User: The target is the protein component of ribonuclease P, the enzyme that trims precursor tRNA, from a bacterium of the Terrabacteria group. The binder is a nanobody, and both chains are numbered sequentially.

Target: MKHFNSIKKNRDFQEVYQNGRSLANKLLVMYIKKTDRPETRIGISVSRKVGNSVVRHRITRLIRESFRLHEDMVETGLDIVVVVRAAAKEENYKTIESAYLHLCGLHNILKKESK

Starting nanobody: QVQLQESGGGLVQAGGSLRLSCAVSGSTSDILGLGWYRQAPGKQREFVASISIDDRIFYRDSVKGRFTISRDNAKNTVYLQMNSLKPEDTAVYYCNAEALVDGRTGRIEDYWGQGTQVTVSS

Structure prediction before any mutation:
Amino acid sequence: MKHFNSIKKNRDFQEVYQNGRSLANKLLVMYIKKTDRPETRIGISVSRKVGNSVVRHRITRLIRESFRLHEDMVETGLDIVVVVRAAAKEENYKTIESAYLHLCGLHNILKKESK
Amino acid sequence: QVQLQESGGGLVQAGGSLRLSCAVSGSTSDILGLGWYRQAPGKQREFVASISIDDRIFYRDSVKGRFTISRDNAKNTVYLQMNSLKPEDTAVYYCNAEALVDGRTGRIEDYWGQGTQVTVSS
């Protein structure tokens, strides 16, 4: 069983927001920061404006699944924070996954297949 | 397309309080974060406080517990309540907004107000 590496502490979120790189699309905001740790971690945050707790947990699961399924494609040693925008409220997995991978591509954090 | 106007600065004795306001107008739907920065003479502009799009609030360590950032969405206004002011808090305070400007490239830009002077006397 593979453990999910998450960012938990508010200070760790602050470090990424303040000192990381940020890009956004219509659905998501993605912040990234290189760390001196070997593993990549993800923090997922959903504003109360997006919806009630059921809606927020649903979208959190979709982002978490996108990260988990593509984790081997993403560079190691990163802290990634994904913030969900209101426009994502009713989007399905395929759309959320596409928005997530779009930002990974814009940040240039996807591994090359060979070198 | 985001416009910011600060108010509420002034002269106050050490230990006193001030409340800064920032009126936000223009294309507000693409705002991803609002905050306050400050710049003292001869120093670099420094972060003070922010509210991110996900409503997380962050403070510079030296102001935590003394300053409170808040927003009123109905008035499109962000506030900075500054209590227990110290002479080292003397600076021009700037309101900041981060906004998405191009979703295809992901580009986010900062918008700044004109600044409001806060002077804390001994």
């Amino acid at each position: 069983m593979k453990h999910f590496n998450s960012i938990k502490k508010n200070r760790d979120f602050q470090e990424v927001y303040q000192n990381g790189r940020s890009l956004a699309n219509k659905l998501l905001v993605m912040y990234i920061k290189k760390t001196d740790r070997p593993e990549t971690r993800i923090g997922i945050s959903v504003s109360r404006k997006v919806g009630n707790s059921v809606v927020r947990h649903r979208i959190t699961r979709l982002i978490r699944e996108s990260f988990r399924l593509h984790e081997d494609m993403v560079e190691t040693g990163l802290d990634i924070v994904v913030v969900v925008r209101a426009a994502a409220k009713e989007e399905n997995y395929k759309t959320i996954e596409s928005a997530y991978l779009h930002l990974c591509g814009l940040h240039n954090i996807l591994k090359k297949e060979s070198k | 397309q985001v416009q910011l106007q600060e108010s509420g600065g002034g002269l106050v004795q050490a230990g006193g309080s001030l409340r800064l306001s920032c009126a936000v107008s223009g294309s507000t739907s693409d705002i991803l974060g609002l905050g306050w920065y400050r710049q003292a003479p001869g120093k670099q502009r420094e972060f003070v406080a922010s509210i991110s799009i996900d409503d997380r609030i962050f403070y510079r360590d030296s102001v935590k517990g003394r300053f409170t950032i808040s927003r009123d969405n109905a008035k499109n206004t962000v506030y900075l309540q500054m209590n227990s002011l110290k002479p080292e808090d003397t600076a021009v305070y700037y309101c900041n907004a981060e906004a998405l400007v191009d979703g295809r490239t992901g580009r986010i830009e900062d918008y700044w107000g004109q600044g409001t002077q806060v002077t804390v006397s001994s």

Where is the site?

Model: It spans a target helix carrying N10, F13, Q14 and Y17, strands carrying S22 to A24, S45 and V83, and nearby loops. The binder's CDR2 meets the helix and S45, CDR3 lies along S22 to N25, and CDR1 reaches R85. Every structure and binding outcome here comes from computation, not measurement.

User: How do L to I at position 100 and D to Y at position 102, both in CDR3, affect binding?

Model: Predicted binding is about the same, so the starting design remains the template. I100 keeps contact with the target's A24 and trades N25 for R85. Y102, like the aspartate before it, only grazes the target.

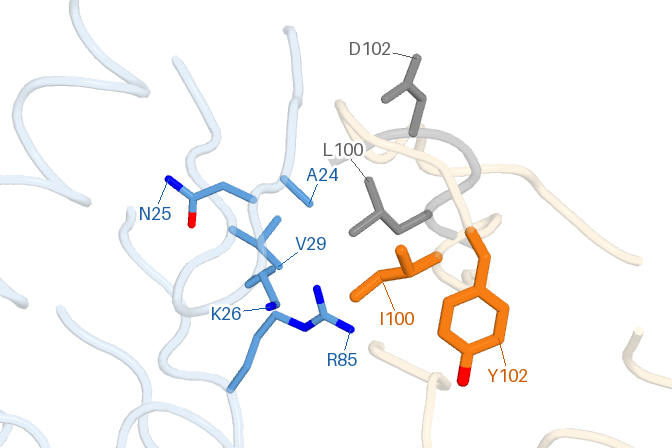
L to I at position 100 and D to Y at position 102 near target A24, N25 and R85, with old side chains gray, new ones orange and target residues blue. Only one of the repeated predictions is pictured each time, with dashes for its possible hydrogen bonds; the text counts only contacts that most of the models share.

User: G to E at position 103 with I to V at position 108: good idea or bad?

Model: Good idea; predicted affinity rises, and this mutant becomes the template. G103 hardly reaches the target, whereas E103 rests against its K26, a plausible partner for an acid. V108 keeps only L23 of the target's S22 to A24 stretch, but the binder's E98 gains hydrogen bonds to S22 and Y31. Neither substitution can be credited alone.

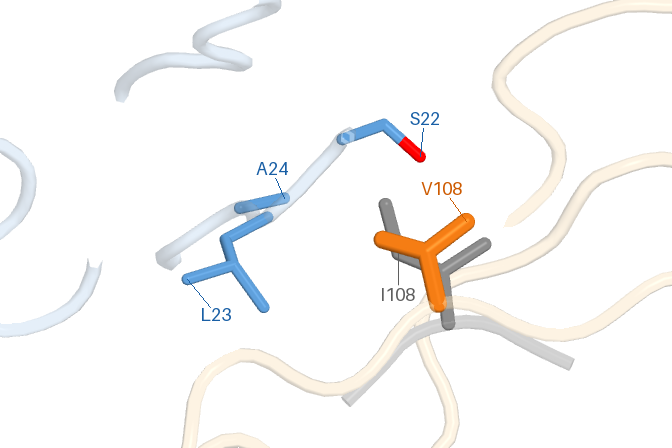
I to V at position 108 beside target S22, L23 and A24.

User: Would you keep I to E at position 53 with R to L at position 56, in CDR2?

Model: Drop it; predicted binding suffers badly, with no reliable docking arrangement. The template's I53 lies against target V83, while its R56 hydrogen-bonds to N10 and S45 and touches F13. Putting a charge by the valine and removing those polar bonds could both be costly.

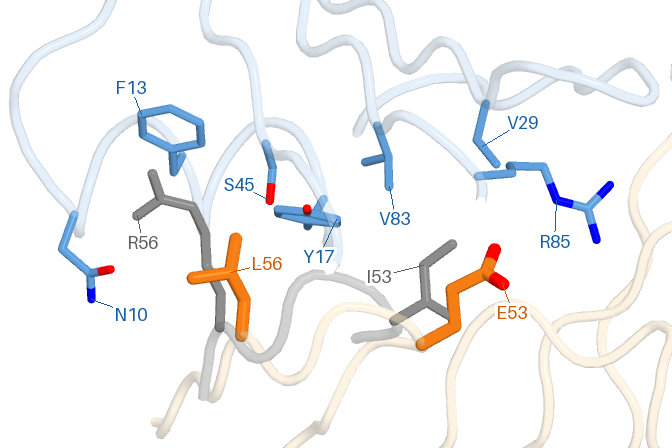
I to E at position 53 and R to L at position 56 near target N10, F13, S45 and V83.

User: What happens with D to G at position 30 and V to T at position 108?

Model: Predicted binding weakens. Glycine gives up the CDR1 salt bridge to the target's R85. T108 hydrogen-bonds to target S22 but loses valine's nonpolar contact with L23, so the new bond apparently does not cover the losses.

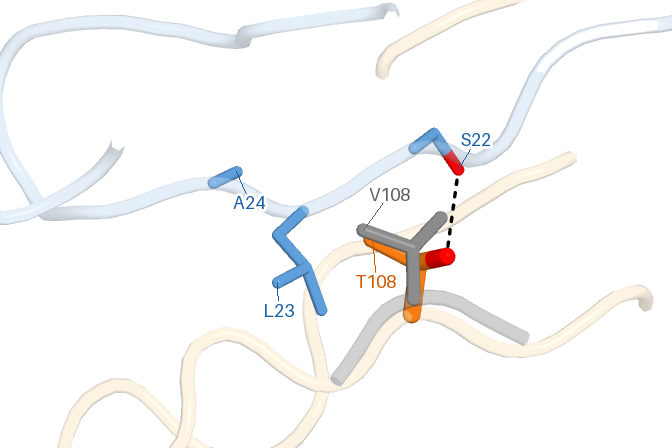
V to T at position 108 beside target S22, L23 and A24.

User: Is R to T at position 56 with E to M at position 103 a good idea?

Model: No, predicted affinity drops sharply, and the complex cannot be modelled with confidence. Threonine is probably too short to reproduce arginine's bonds to target N10 and S45, and methionine removes the negative charge beside target K26.

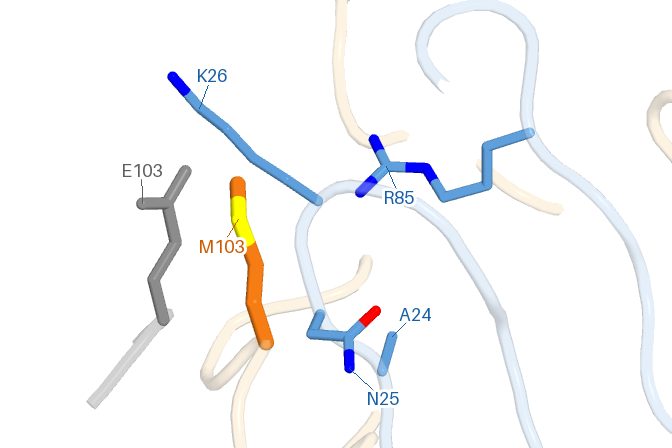
E to M at position 103, laid onto the template's pose, near target N25 and K26.

User: Keep or drop D to K at position 30 with T to N at position 105?

Model: Drop it; binding is predicted to be far worse, and no dependable pose emerges. The template's T105 only brushes target L23 and L106. The likelier cause is lysine, which replaces the salt-bridge partner of target R85 with a like charge.

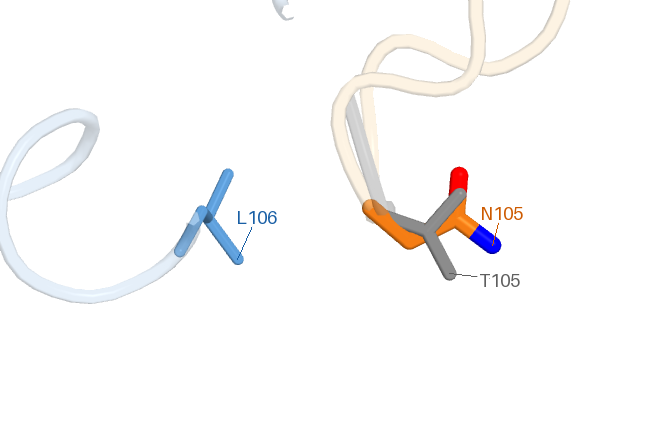
T to N at position 105, laid onto the template's pose, near target L106.

User: How does binding respond to A to R at position 99 and L to F at position 100?

Model: It strengthens in the prediction, making this the new template. Position 99 has no lasting target contact either way. F100 covers target A24 and N25 as leucine does, perhaps more fully with its broad ring. The binder also gains a salt bridge from E103 to K26 and a backbone hydrogen bond from I57 to N10, so the benefit may be partly indirect.

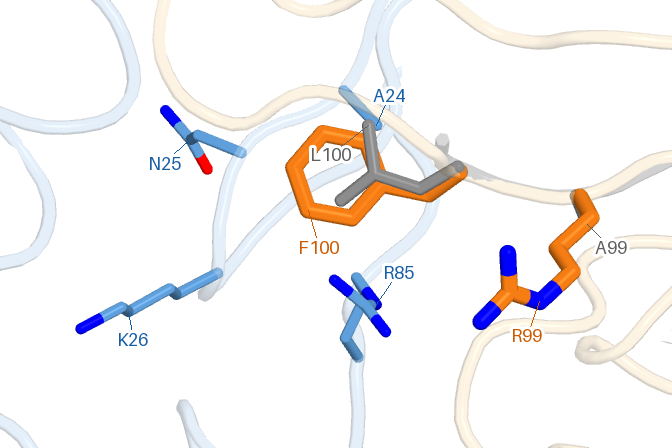
A to R at position 99 and L to F at position 100 near target A24, N25 and K26.

User: R to I at position 56 with E to W at position 98: good or bad?

Model: Bad; predicted affinity falls steeply. W98 still hydrogen-bonds to target Y31, as glutamate does. I56, however, loses the bonds to target N10 and S45 and only skims the surface, and neighbouring I57 loses its backbone bond to N10. That points toward position 56.

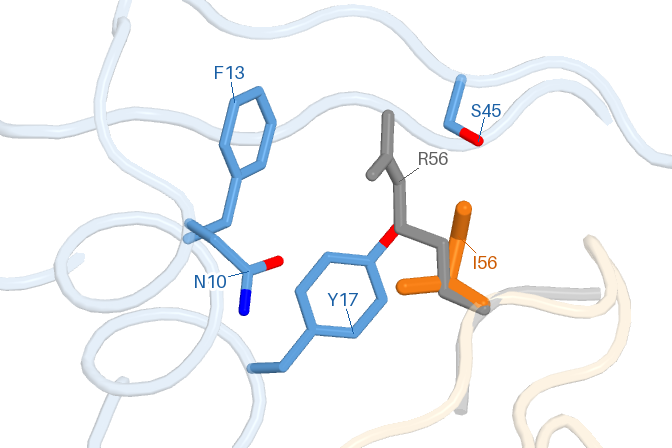
R to I at position 56 among target N10, F13, Y17 and S45.

User: Would you keep E to R at position 98 with V to I at position 108?

Model: Keep it; predicted binding improves, and this is now the template. Position 98 switches its hydrogen bond from target Y31 to S22. The restored isoleucine spans target S22, L23 and A24, where valine reaches only L23, and the binder's L32 gains contact with R85. Fuller coverage of the strand may explain part of the gain.

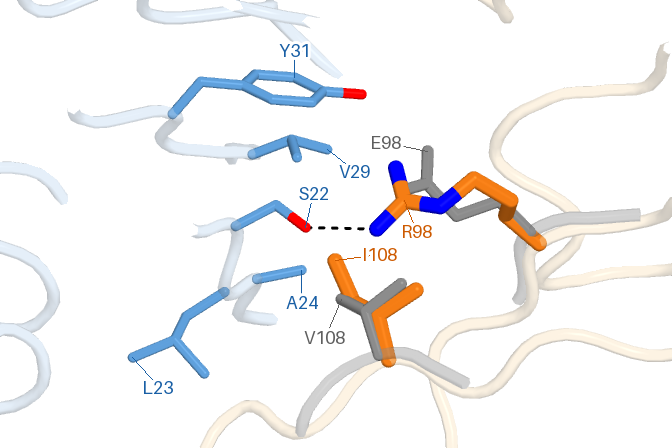
E to R at position 98 and V to I at position 108 near target S22, L23, A24 and Y31.

User: What do F to L at position 58 and G to S at position 106 do?

Model: They greatly weaken predicted binding. F58 lies across the target helix at N10, F13, Q14 and Y17, but leucine reaches only Q14 and Y17, and CDR2's bonds from D55 to S47 and R56 to S45 disappear. S106 keeps the backbone bond to target A24 and adds one from its side chain, so the lost ring looks more responsible.

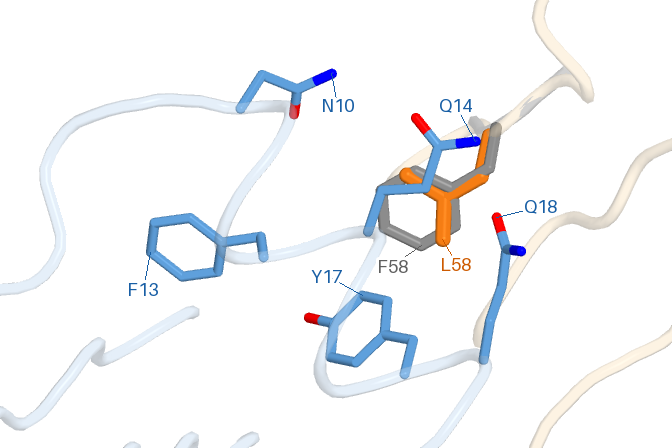
F to L at position 58 against target N10, F13, Q14 and Y17.

User: Good idea or bad: D to N at position 30 with Y to F at position 59?

Model: Neither, really; predicted binding holds steady and the template stays. N30 replaces the salt bridge to target R85 with a hydrogen bond, suggesting a neutral polar partner can suffice. Position 59 bonds to target Q14 through its backbone, which needs no tyrosine hydroxyl.

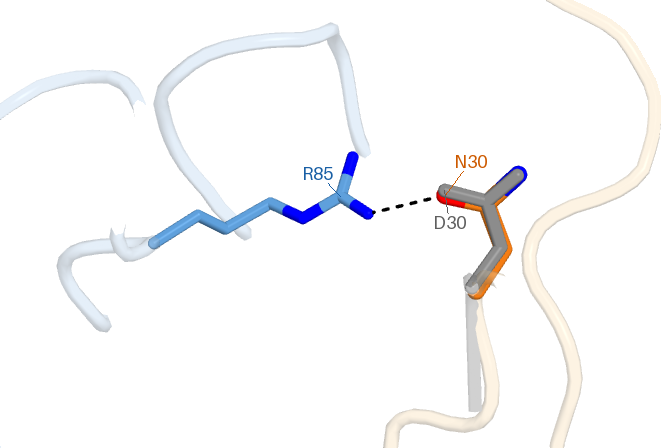
D to N at position 30 beside target R85.

User: Keep or drop I to D at position 53 with D to N at position 54?

Model: Drop it; predicted binding suffers. D53 gains a salt bridge to target K49 but loses isoleucine's contact with V83 and its backbone bond to S47. N54 keeps the hydrogen bond to target S45 but loses the one to Y17. An exposed salt bridge seems a poor exchange for that fit.

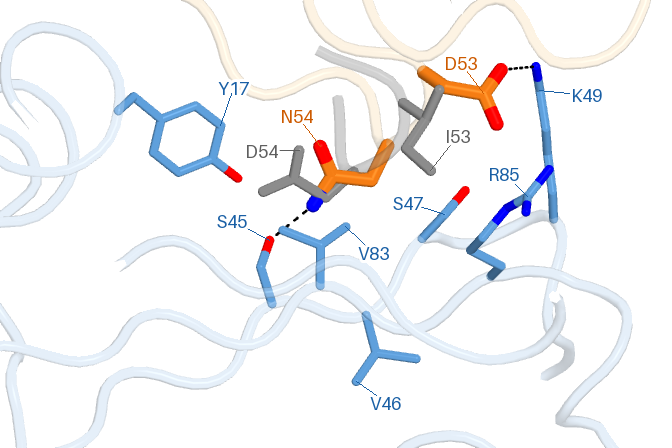
I to D at position 53 and D to N at position 54 near target Y17, S45, K49 and V83.

User: How is binding affected by F to L at position 100 and I to L at position 108?

Model: It goes down in the prediction. L100 still meets target A24 and N25, but L108 touches only S22, letting go of L23 and A24. Leucine and isoleucine are the same size, so the position of the branch may matter here.

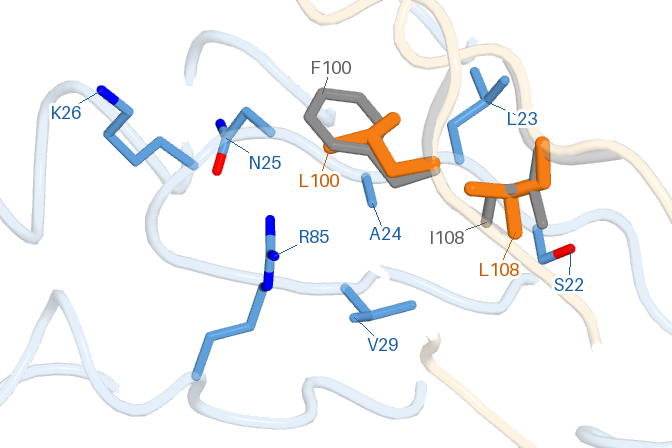
F to L at position 100 and I to L at position 108 along target S22 to N25.

User: Is S to T at position 52 with R to Y at position 56 a good idea?

Model: No, predicted affinity drops. T52 loses serine's contact with target Y17. Y56 lies against target F13 and Y17 but lacks arginine's hydrogen bonds to N10 and S45, and the binder's D55 loses its bond to S47. Aromatic contact apparently cannot replace this network.

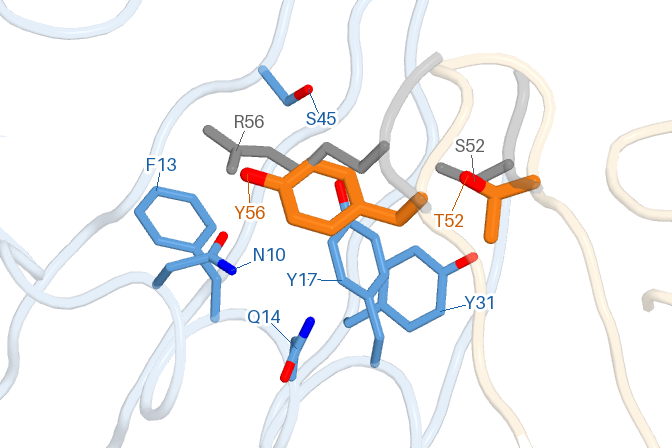
S to T at position 52 and R to Y at position 56 near target N10, F13, Y17 and S45.

User: Would you keep I to L at position 53 with F to Y at position 58?

Model: Drop it; binding is predicted to weaken. L53 still touches target V83 and adds R85, but loses the backbone bond to S47. Y58 keeps target Q14 and Y17 while losing N10 and F13, and the binder's Y59 no longer bonds to Q14. Even these conservative changes seem to unseat CDR2.

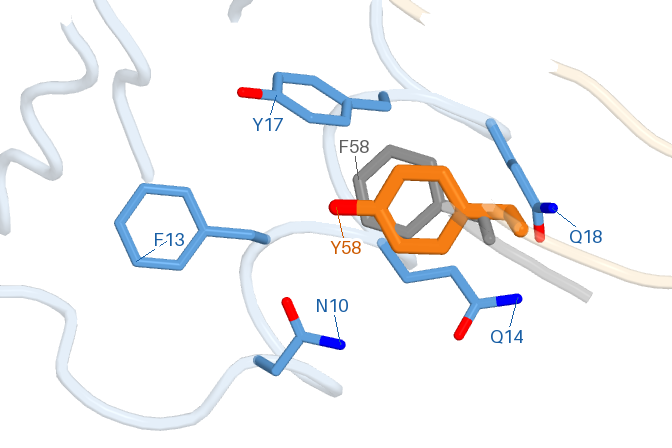
F to Y at position 58 against target N10, F13, Q14 and Y17.

User: What is the effect of R to F at position 56 and E to G at position 103?

Model: Predicted binding declines. F56 spreads over target N10, F13, Q14 and Y17, but its ring cannot make arginine's hydrogen bonds. G103 also gives up the contact with target K26, so either substitution could contribute.

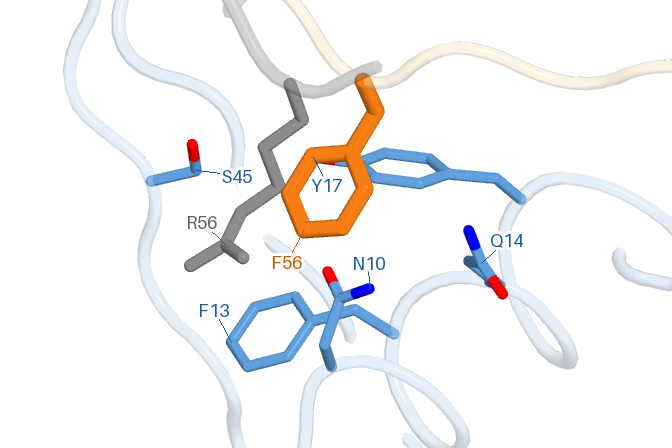
R to F at position 56 among target N10, F13, Q14, Y17 and S45.

User: R to Y at position 56 with R to V at position 107: good or bad?

Model: Bad; predicted affinity falls. Position 107 only grazes target L23 with either residue. Here Y56 does hydrogen-bond to target N10, yet the link to S45 is gone, as is binder D55's bond to S47. Arginine's value may lie in joining helix and strand at once.

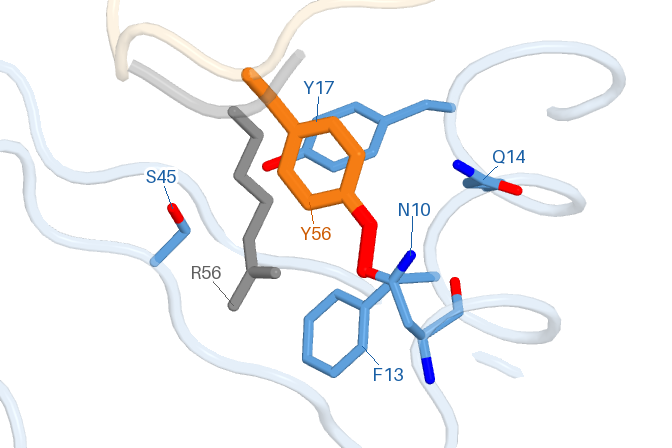
R to Y at position 56 among target N10, Q14, Y17 and S45.

User: Keep or drop D to L at position 54 with F to E at position 100?

Model: Drop it; predicted binding is much worse, with no trustworthy placement of the binder. Leucine cannot supply D54's hydrogen bonds to target Y17 and S45, and glutamate puts a charge where F100 covers target A24 and N25. Both are plausible mismatches.

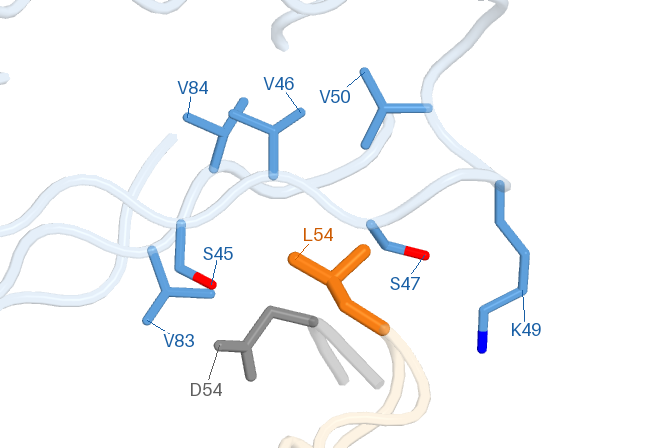
D to L at position 54, laid onto the template's pose, near target S45, S47 and V83.

User: How do R to Y at position 107 and I to T at position 108 change binding?

Model: Predicted binding falls a long way. Y107 makes firmer contact with target L23 than arginine does, but T108 trades isoleucine's coverage of S22 to A24 for a hydrogen bond to S22. Both mutants with threonine here fare worse, suggesting this strand prefers a nonpolar partner.

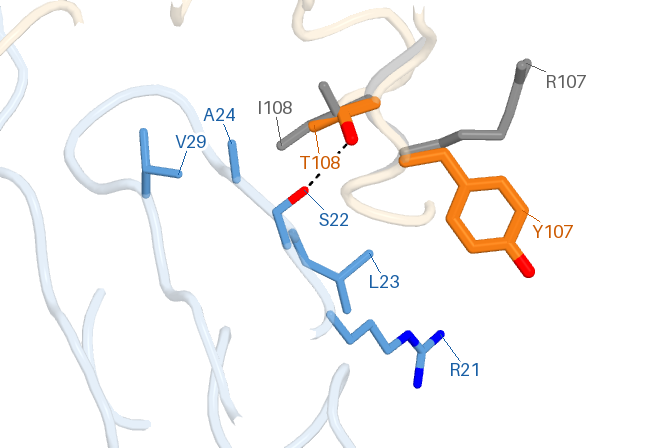
R to Y at position 107 and I to T at position 108 along target S22, L23 and A24.

User: Which design comes out best overall?

Model: The template carrying E to R at position 98, A to R at position 99, L to F at position 100 and G to E at position 103, with isoleucine back at 108. It is predicted to bind far better than the start, with a confidently modelled interface.

Final nanobody: QVQLQESGGGLVQAGGSLRLSCAVSGSTSDILGLGWYRQAPGKQREFVASISIDDRIFYRDSVKGRFTISRDNAKNTVYLQMNSLKPEDTAVYYCNARRFVDERTGRIEDYWGQGTQVTVSS

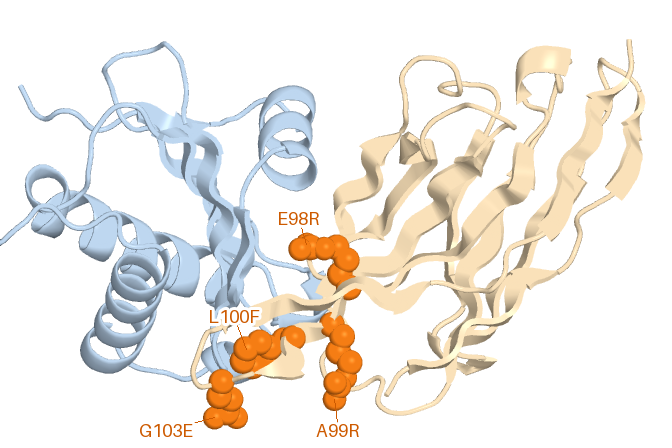
The whole final complex, with the target pale blue, the binder pale orange and side chains that differ from the start as orange spheres.

User: What does this target want from a binder?

Model: Substitutions come in pairs, so each preference is an inference. The predictions favor leaving the binder's CDR2 intact: I53 against target V83, D54 bonding to Y17 and S45, R56 bridging N10 and S45, and F58 lying across the helix. Every mutant altering these positions is predicted to bind worse, and those with leucine, isoleucine or threonine at 56 fare worse than those with a ring there.

The predicted gains all come in CDR3, where the favored combination is R98 bonding to target S22, F100 over A24 and N25, E103 beside K26, and a nonpolar, beta-branched residue at 108, preferably isoleucine, along L23. In CDR1, target R85 suits aspartate or asparagine at position 30.

The predictions argue against lysine or glycine at binder position 30, acids at 53 or 100, threonine at 108, and giving up a close nonpolar fit for an extra polar bond.